# Substitutions in a minibinder against an AfsR/SARP family regulator

The target, an AfsR/SARP family transcriptional regulator from Nocardiaceae: MLSDQSGPGGRGQVLRAPAGEPVVVALLGEIALRRDGALTALPGARSRLLLAALALRPGRSRSAQALIDEVWGEQPPRAPMNALHTQVSRLRAALPDGALEIGPAGYRLTLRADEVDLTRSAELLRRAREYRTAGDHAACLASIAEARALWRGEPGGDLPPGEVGAAPPLNPPRIRAPLFPPRKMRSAGPPPRPTARGPPRPAADHRLVRPATA

The starting minibinder, 67 residues long: MKLTVKELFPLLRNPDDILAAALAYLYVKVKKKKKGDDDDDDDEELLKKIRKEIEKNFEEIEKDVKQ

Predicted complex (target, then binder):
């Protein structure tokens, strides 16, 4: 078994095996995490903010207070540490084991930069500039193409439709997994636990609530 | 609490830094309003501007190489 290190951990042209590590945290487009080989959308605005705050600088610790400030801003919850713990617990369950560490300096996402699409794009852009300066134009263009391909989205949404996406032609479902916000194909609309607080006037509309009477 | 260009400006200080632009995009997208009308329009316009800026960075590097 040579590929294990014959080419120094893949740097020596591990061959065109998966052109690098798969993205584990996807922020460029619908926010998603890779589990079991597939990117799955991360529901919840607070969870997405927490993930983004951690993934912006993989490997750097963030204090609980800094994360509370970033996730809730000027309207902290009544029990901020409990709320943070809840969000951290949910995020840990969605991440690979060990990817979110808690220690004396705070919370840290231990993924490498090339495992987060955002920082991977930044590194690819940096390398493209180095290739440009060195006159290696083919490598420069290839790096830009790879960085651009990391952006995902749907027509009129996050990415130019049909230019980049593996999404447009075939299967956007994976990354934007009929997310609650836009698909509402047949949902009542926003997550309204609005005034209807109580089970709305049951009479007005049975077919919606729960036709216990079926 | 709405996100404005002013609140994003420090994140956009590095025009060649796709990381800062992507972060601004993420904050607008994740904090996207729950209320309703006017905030939605402003947010969509801001998202479009940020995406244009990101694409400009890609095109700028490509243009120099393709000359």
């Amino acid at each position: 078994m040579l590929s294990d290190q014959s080419g120094p951990g893949g740097r020596g042209q591990v061959l065109r095996a998966p052109a690098g590590e798969p993205v584990v945290v996807a922020l460029l487009g619908e926010i998603a995490l890779r589990r079991d080989g597939a990117l799955t959308a991360l529901p919840g605005a607070r969870s997405r903010l927490l993930l983004a705050a951690l993934a912006l600088r993989p490997g750097r610790s963030r204090s609980a207070q800094a994360l509370i400030d970033e996730v809730w801003g000027e309207q902290p919850p009544r029990a901020p540490m409990n709320a943070l713990h809840t969000q951290v617990s949910r995020l840990r369950a969605a991440l690979p084991d060990g990817a979110l560490e808690i220690g004396p300096a705070g919370y840290r996402l231990t993924l490498r930069a090339d495992e987060v699409d955002l920082t991977r794009s930044a590194e690819l852009l940096r390398r493209a500039r180095e290739y440009r300066t060195a006159g290696d134009h083919a490598a420069c263009l290839a790096s830009i193409a790879e960085a651009r391909a990391l952006w995902r989205g749907e027509p009129g949404g996050d990415l130019p439709p049909g230019e980049v996406g593996a999404a447009p032609p075939l299967n956007p479902p994976r990354i934007r997994a009929p997310l609650f916000p836009p698909r509402k194909m047949r949902s009542a609309g926003p997550p309204p636990r609005p005034t209807a607080r109580g089970p709305p006037r049951p009479a007005a509309d049975h077919r919606l609530v729960r036709p216990a009477t079926a | 609490m709405k996100l404005t260009v002013k609140e994003l400006f420090p994140l956009l200080r590095n025009p060649d830094d796709i990381l800062a632009a992507a972060l601004a995009y993420l904050y607008v997208k994740v904090k996207k309003k729950k209320k309703g009308d006017d905030d939605d329009d402003d947010d969509e316009e801001l998202l479009k501007k940020i995406r244009k800026e990101i694409e400009k960075n890609f095109e700028e590097i490509e243009k120099d190489v393709k000359q």

Initially, binder helices 2 and 3 cover a hydrophobic target surface that includes Leu49, Leu56, Leu118, Leu125, Ile144 and Trp151, bordered by Arg129, Arg132 and Arg148. All structures and binding effects here are computed, and however believable, none is measured.

Each step modifies the baseline, the best binder so far, and its substitutions carry forward only if it becomes the new baseline.

## What does Ile18→Ala + Tyr27→Glu + Val30→Phe + Phe58→Met do?

Predicted affinity decreases. In the baseline, Ile18 touches target Leu125, Val30 meets target Leu49, and Phe58 lies against target Trp151 and Arg148, while Tyr27 has no stable partner. Shrinking two hydrophobic contacts may hurt, but the variant has no reliable pose to confirm this.

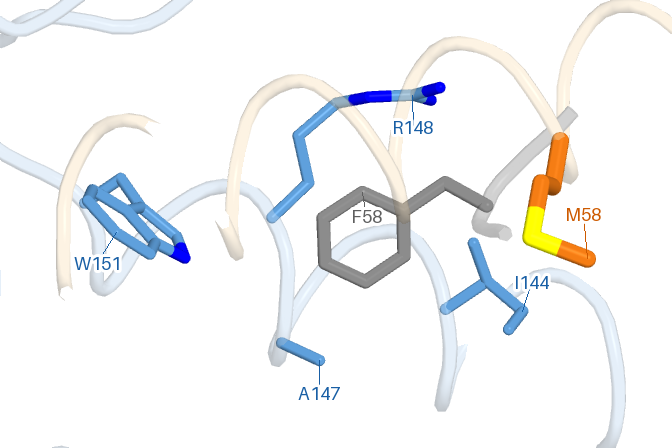
Phe58→Met overlaid on the earlier pose, with the old side chain gray, the new one orange, and target Ile144, Arg148 and Trp151 blue. Throughout, dashed lines are the polar contacts of just the one model drawn; only those that persist from model to model count as bonds in the text.

## How does Leu23→Arg + Tyr27→Lys + Val30→Met + Lys33→Ala fare?

It far outperforms the start in silico and becomes the baseline. The binder adopts a different pose, with all four helix 2 positions engaged. Arg23 keeps leucine's contact with target Leu56 and adds a hydrogen bond to its backbone. Met30 reaches beyond target Leu49 to Ala52, Ala53 and Leu56. At two previously idle positions, Lys27 forms a salt bridge with target Glu70 and Ala33 meets target Leu159. Flexible chains seem to suit this hydrophobic patch and its polar rim, though no substitution can be credited alone.

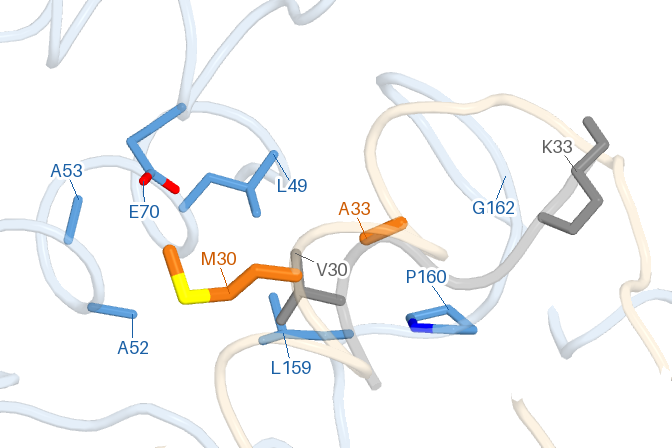
Val30→Met + Lys33→Ala beside target Leu49, Ala52, Ala53 and Leu159.

## What follows from Lys29→Pro + Met30→Phe?

Predicted affinity decreases sharply. The baseline's Lys29 pairs with target Glu154, and Met30 nestles between target Leu49 and Leu56. Proline removes the charge and probably distorts helix 2, while a rigid ring may fit poorly at 30. The variant cannot be placed reliably.

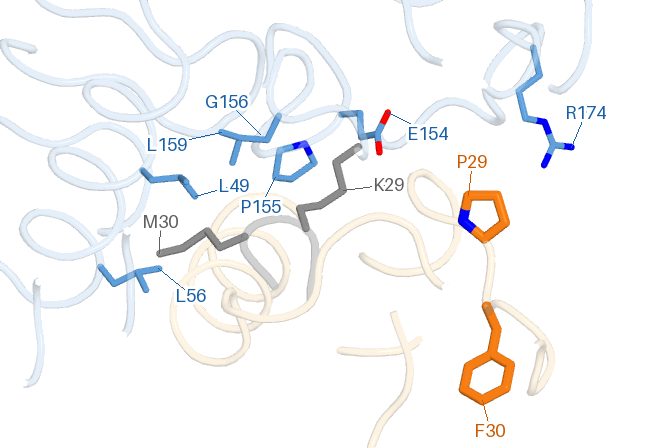
Lys29→Pro + Met30→Phe overlaid on the earlier pose, near target Leu49, Leu56 and Glu154.

## What about Met30→His + Lys35→His + Val65→Ile?

This variant badly underperforms in silico. Its pose is uncertain, but polar histidine plausibly suits Met30's hydrophobic surroundings poorly. Lys35 has no lasting contact to lose, whereas Val65, in the terminal loop, touches target Cys140 and Leu141, so its replacement may also matter.

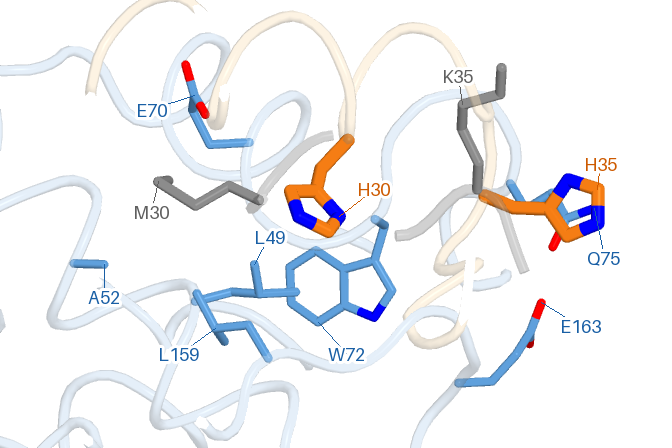
Met30→His + Lys35→His overlaid on the earlier pose, near target Leu49, Glu70 and Trp72.

## What comes of Lys34→Arg + Asn57→Ile?

Predicted affinity increases, making this the baseline. On helix 2, Arg34 keeps lysine's salt bridge to target Glu70, moves its backbone hydrogen bond from target Asp69 to Glu70, and now rests against target Leu49, Val71 and Trp72. The broad guanidinium group may explain the gain, since position 57 on helix 3 makes no persistent contact either way, but the two are not tested separately.

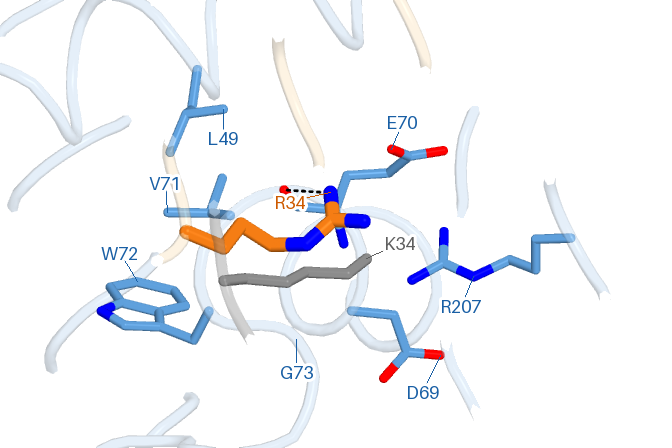
Lys34→Arg among target Leu49, Glu70, Val71 and Trp72.

## How does Leu19→Glu + Lys29→Thr + Arg34→Ile + Phe58→Met compare?

It underperforms in silico by a wide margin. The pose shifts, Thr29 and Ile34 give up the salt bridges to target Glu154 and Glu70, and Met58 loses target Leu125 and Leu179. Glu19 gains a salt bridge to target Arg126, apparently too little compensation.

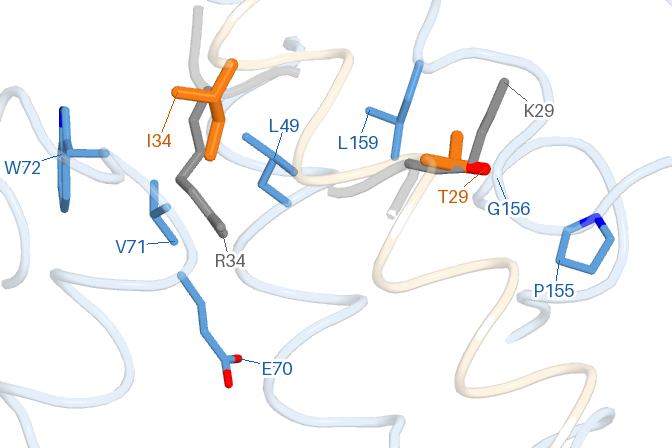
Arg34→Ile + Lys29→Thr near target Glu70, Trp72, Gly156 and Leu159.

## What happens with Asn14→Arg + Lys32→Met + Ile61→Val?

The variant outperforms in silico and takes over as baseline. On helix 2, Met32 settles against target Pro160, which lysine only grazes. On helix 3, the smaller Val61 keeps target Leu125 and Ile144 and adds Ala128 and Arg129. Loop residue Arg14 finds no regular partner, though nearby Asp16 gains a backbone hydrogen bond to target Arg129. Better nonpolar fit is a plausible shared cause.

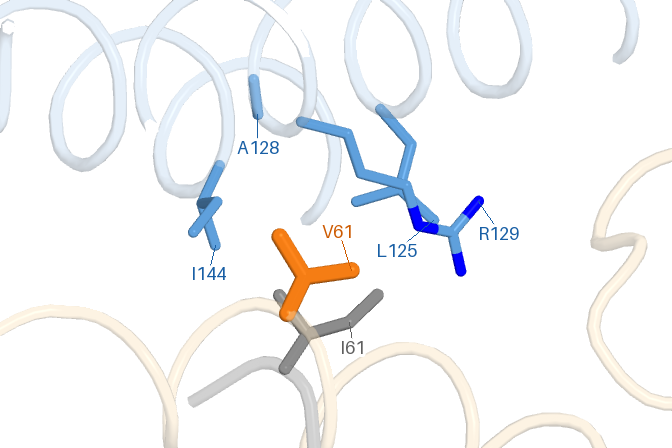
Ile61→Val against target Leu125, Ala128, Arg129 and Ile144.

## What does Met1→Ser + Ile18→Leu do?

Predicted affinity is about the same, so the baseline stands. Position 1 stays out of the interface, and Leu18 on helix 2 covers target Ala122, Leu125 and Trp151 just as its isomer does.

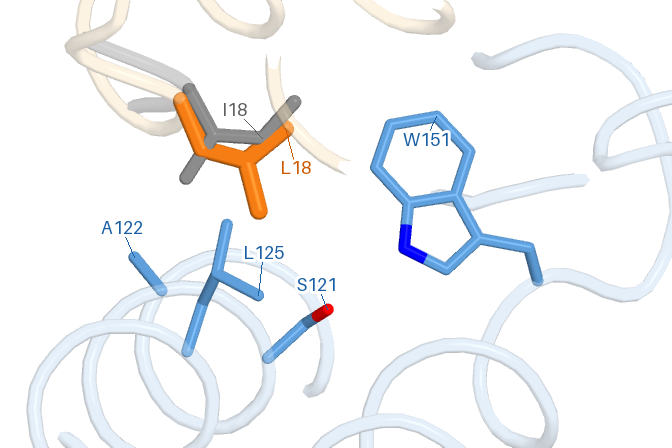
Ile18→Leu beside target Ala122, Leu125 and Trp151.

## How does Arg23→Lys + Arg34→Lys + Glu44→Leu + Arg51→Glu fare?

It underperforms in silico. Lys23 preserves the hydrogen bond to target Leu56, but Lys34 loses both polar links to target Glu70. On helix 3, Leu44 cannot pair with target Arg183, and Glu51 forfeits arginine's hydrogen bonds to the backbone of target Phe180 and Pro181. These polar losses probably add up.

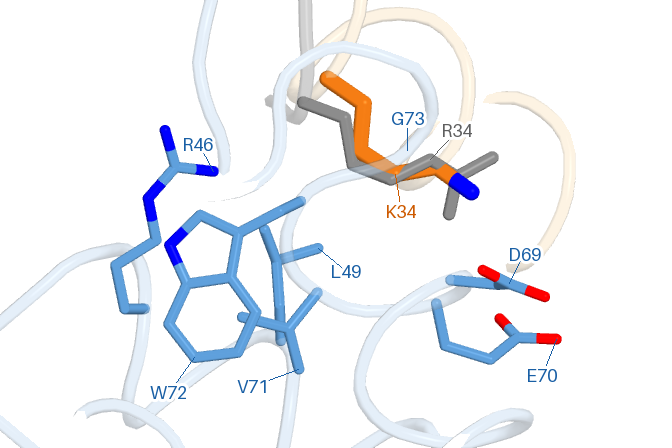
Arg34→Lys near target Glu70, Val71, Trp72 and Gly73.

## What about Arg23→Lys + Ile54→Glu + Glu62→Gln + Val65→His?

A large decrease in predicted affinity follows. In a shifted pose, Lys23 trades target Leu56 and Arg57 for Leu118. The other positions disengage: 54 from target Trp151 and Phe180, 62 from target Ile144 and Arg176, and 65 from the patch around target Leu141. Polar replacements for hydrophobic residues likely loosen helix 3 and the loop beyond it.

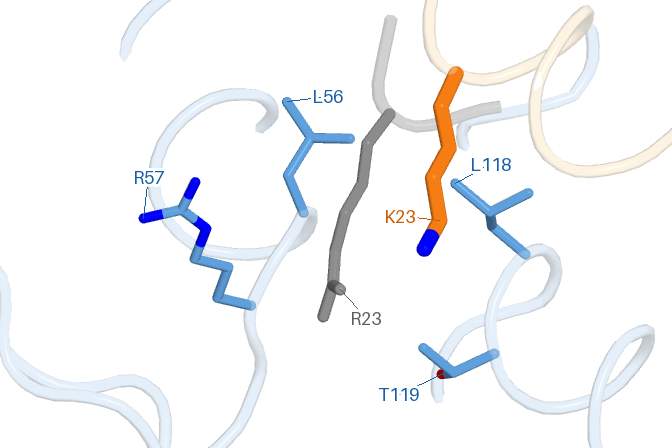
Arg23→Lys near target Leu56, Arg57 and Leu118.

## What follows from Arg23→Lys + Ala33→Arg + Arg34→Lys?

Predicted affinity decreases steeply. Lys23 still holds target Leu56, but the pose moves. Where alanine tucks against target Leu49, Leu159 and Pro160, Arg33 extends to the backbone of target Glu70 and Val71, close to the like charge of target Arg46. Lys34 is left skimming target Glu74, suggesting that its bulky neighbor displaces it.

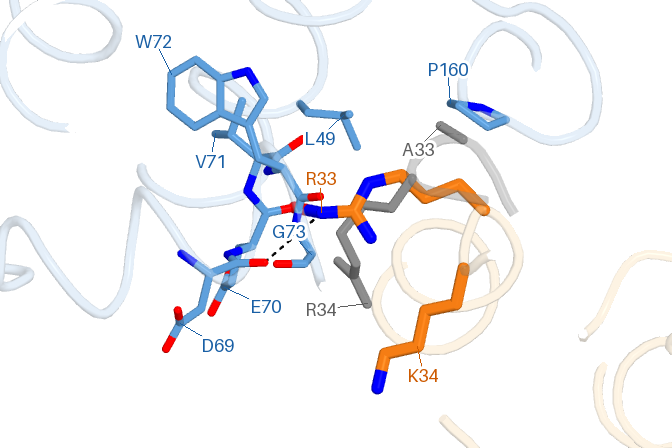
Ala33→Arg + Arg34→Lys among target Leu49, Glu70, Val71 and Pro160.

## What comes of Met30→Leu + Leu47→Ala + Glu55→Asp?

The design heavily underperforms in silico. Branched leucine may fit Met30's niche poorly, and shorter chains on helix 3 could lose Leu47's contact with target Arg183 and Glu55's with target Pro178 and Leu179. Without a trustworthy pose, this remains conjecture.

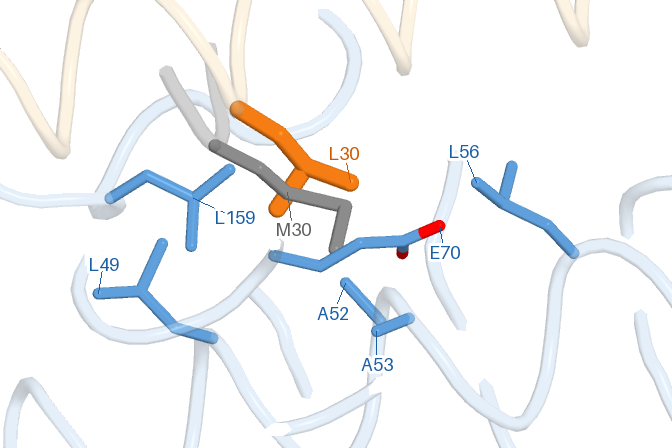
Met30→Leu beside target Leu49, Ala52, Ala53 and Leu56.

## How does Asp16→Asn + Ala22→Leu compare?

It roughly ties the baseline in silico and is not kept. The loop's hydrogen bond to target Arg129 survives, as expected for one made through the backbone. On helix 2, Leu22 presses against target Leu28, Leu118 and Trp151, where alanine hardly reaches, but binder Ile18 loses target Trp151, perhaps offsetting the gain.

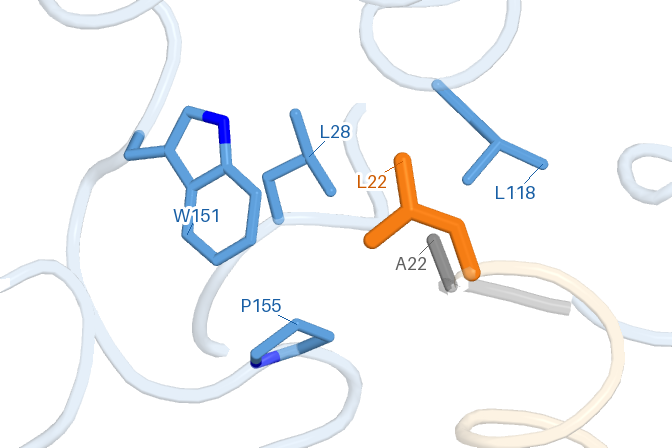
Ala22→Leu against target Leu28, Leu118 and Trp151.

## What happens with Lys27→Glu + Met30→Ile + Ala33→Ser + Arg51→Ile?

Predicted affinity decreases. Glu27 switches salt-bridge partner from target Glu70 to Arg57, and Ser33 adds a hydrogen bond to the backbone of target Pro160. However, Ile30 reaches only target Leu49 and Ala52, and Ile51 touches target Phe180 without arginine's hydrogen bonds. The lost reach seems to outweigh the new links.

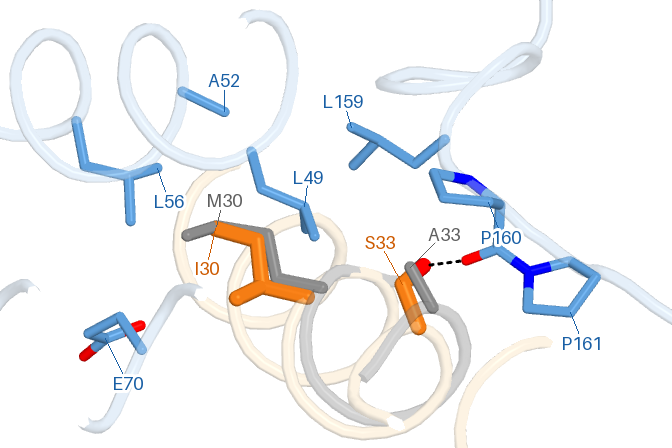
Met30→Ile + Ala33→Ser near target Leu49, Ala52, Leu159 and Pro160.

## What does Leu19→Phe + Met32→Glu + Lys48→Met + Lys66→Ile do?

In silico, it underperforms. On helix 2, Phe19 loses target Ala122, and charged Glu32 only brushes nonpolar target Pro160. Met48 on helix 3 lets go of target Arg183, while the previously free loop position 66 scarcely reaches target Leu141. Thinner packing may be responsible.

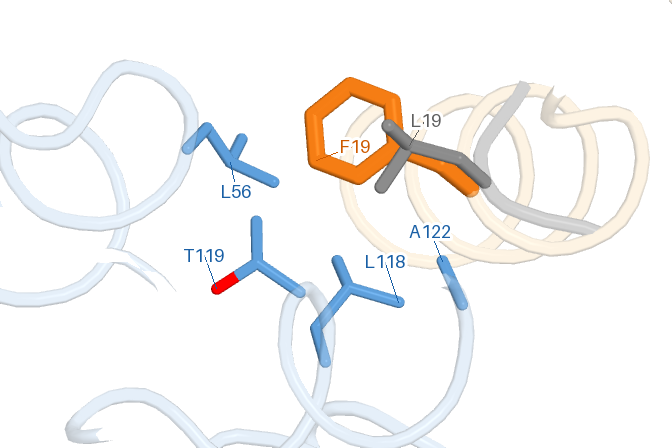
Leu19→Phe beside target Leu118, Thr119 and Ala122.

## How does Ile18→Leu + Glu55→Lys fare?

Predicted affinity hardly changes, and the baseline stays. Leu18 again keeps isoleucine's partners, adding target Ser121. Lys55 largely withdraws from target Pro178 and Leu179, suggesting that glutamate's contacts there are dispensable.

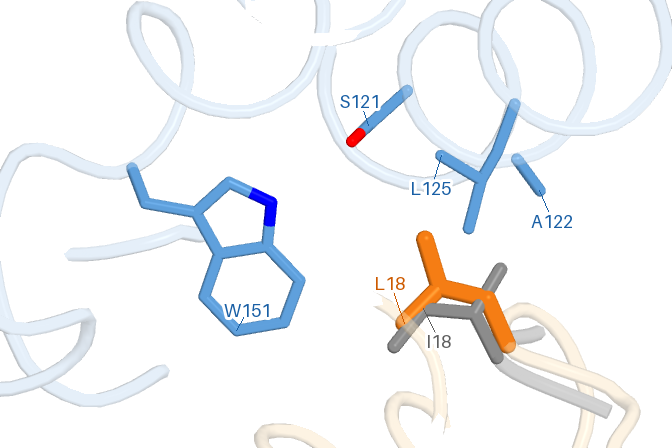
Ile18→Leu among target Ser121, Ala122, Leu125 and Trp151.

## What about Ala33→Leu + Glu44→Met + Lys48→Tyr + Phe58→Met?

It greatly underperforms in silico. The pose shifts, Leu33 exchanges target Leu159 for Ala45, and positions 44 and 48 both leave target Arg183. Met58 retains only target Arg148, whereas phenylalanine also spans target Leu125, Ala147, Trp151 and Leu179. Bulk at 33 and the missing ring are both plausible causes.

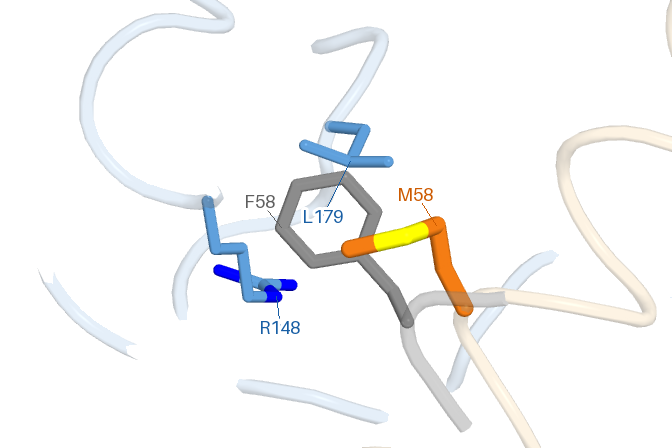
Phe58→Met near target Arg148 and Leu179, with the old binder overlaid on the new pose.

## Which design comes out on top?

The best combines Leu23→Arg + Tyr27→Lys + Val30→Met + Lys33→Ala, then Lys34→Arg + Asn57→Ile, then Asn14→Arg + Lys32→Met + Ile61→Val. It far outperforms the start in silico, with a confidently predicted interface.

Its sequence: MKLTVKELFPLLRRPDDILAAARAYLKVKMKMARKGDDDDDDDEELLKKIRKEIEKIFEEVEKDVKQ

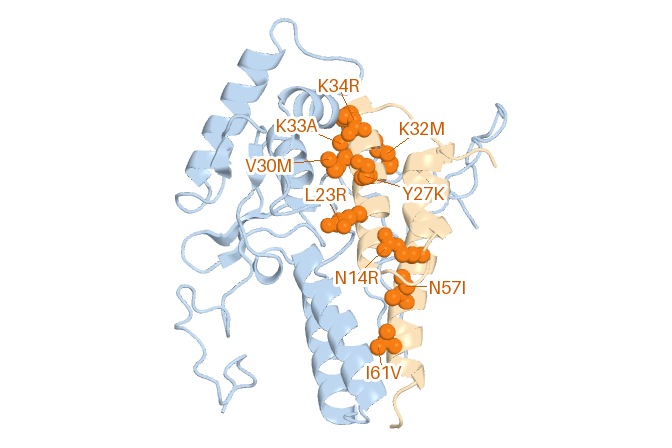
The final complex, target pale blue and binder pale orange, with side chains that differ from the start as orange spheres.

## What does this target want from a binder?

Because substitutions come in groups, preferences at single positions are inferred. On binder helix 2, the predictions favor flexible Met30 and small Ala33 beside target Leu49, nonpolar Met32 on target Pro160, and a hydrogen-bond donor at 23. They also favor positive charges, with Lys27 and Arg34 facing target Glu70 and Lys29 facing target Glu154.

Elsewhere on the binder, they favor aromatic Phe58, aliphatic residues at 18, 19, 54, 61 and 65, and Arg51 reaching the target backbone. Leucine is tolerated at 18 and 22, and lysine at 55. The predictions argue against proline in helix 2, rings or branching at 30, bulk at 33, replacing Arg34 or Phe58, and polar residues at 54 and 65.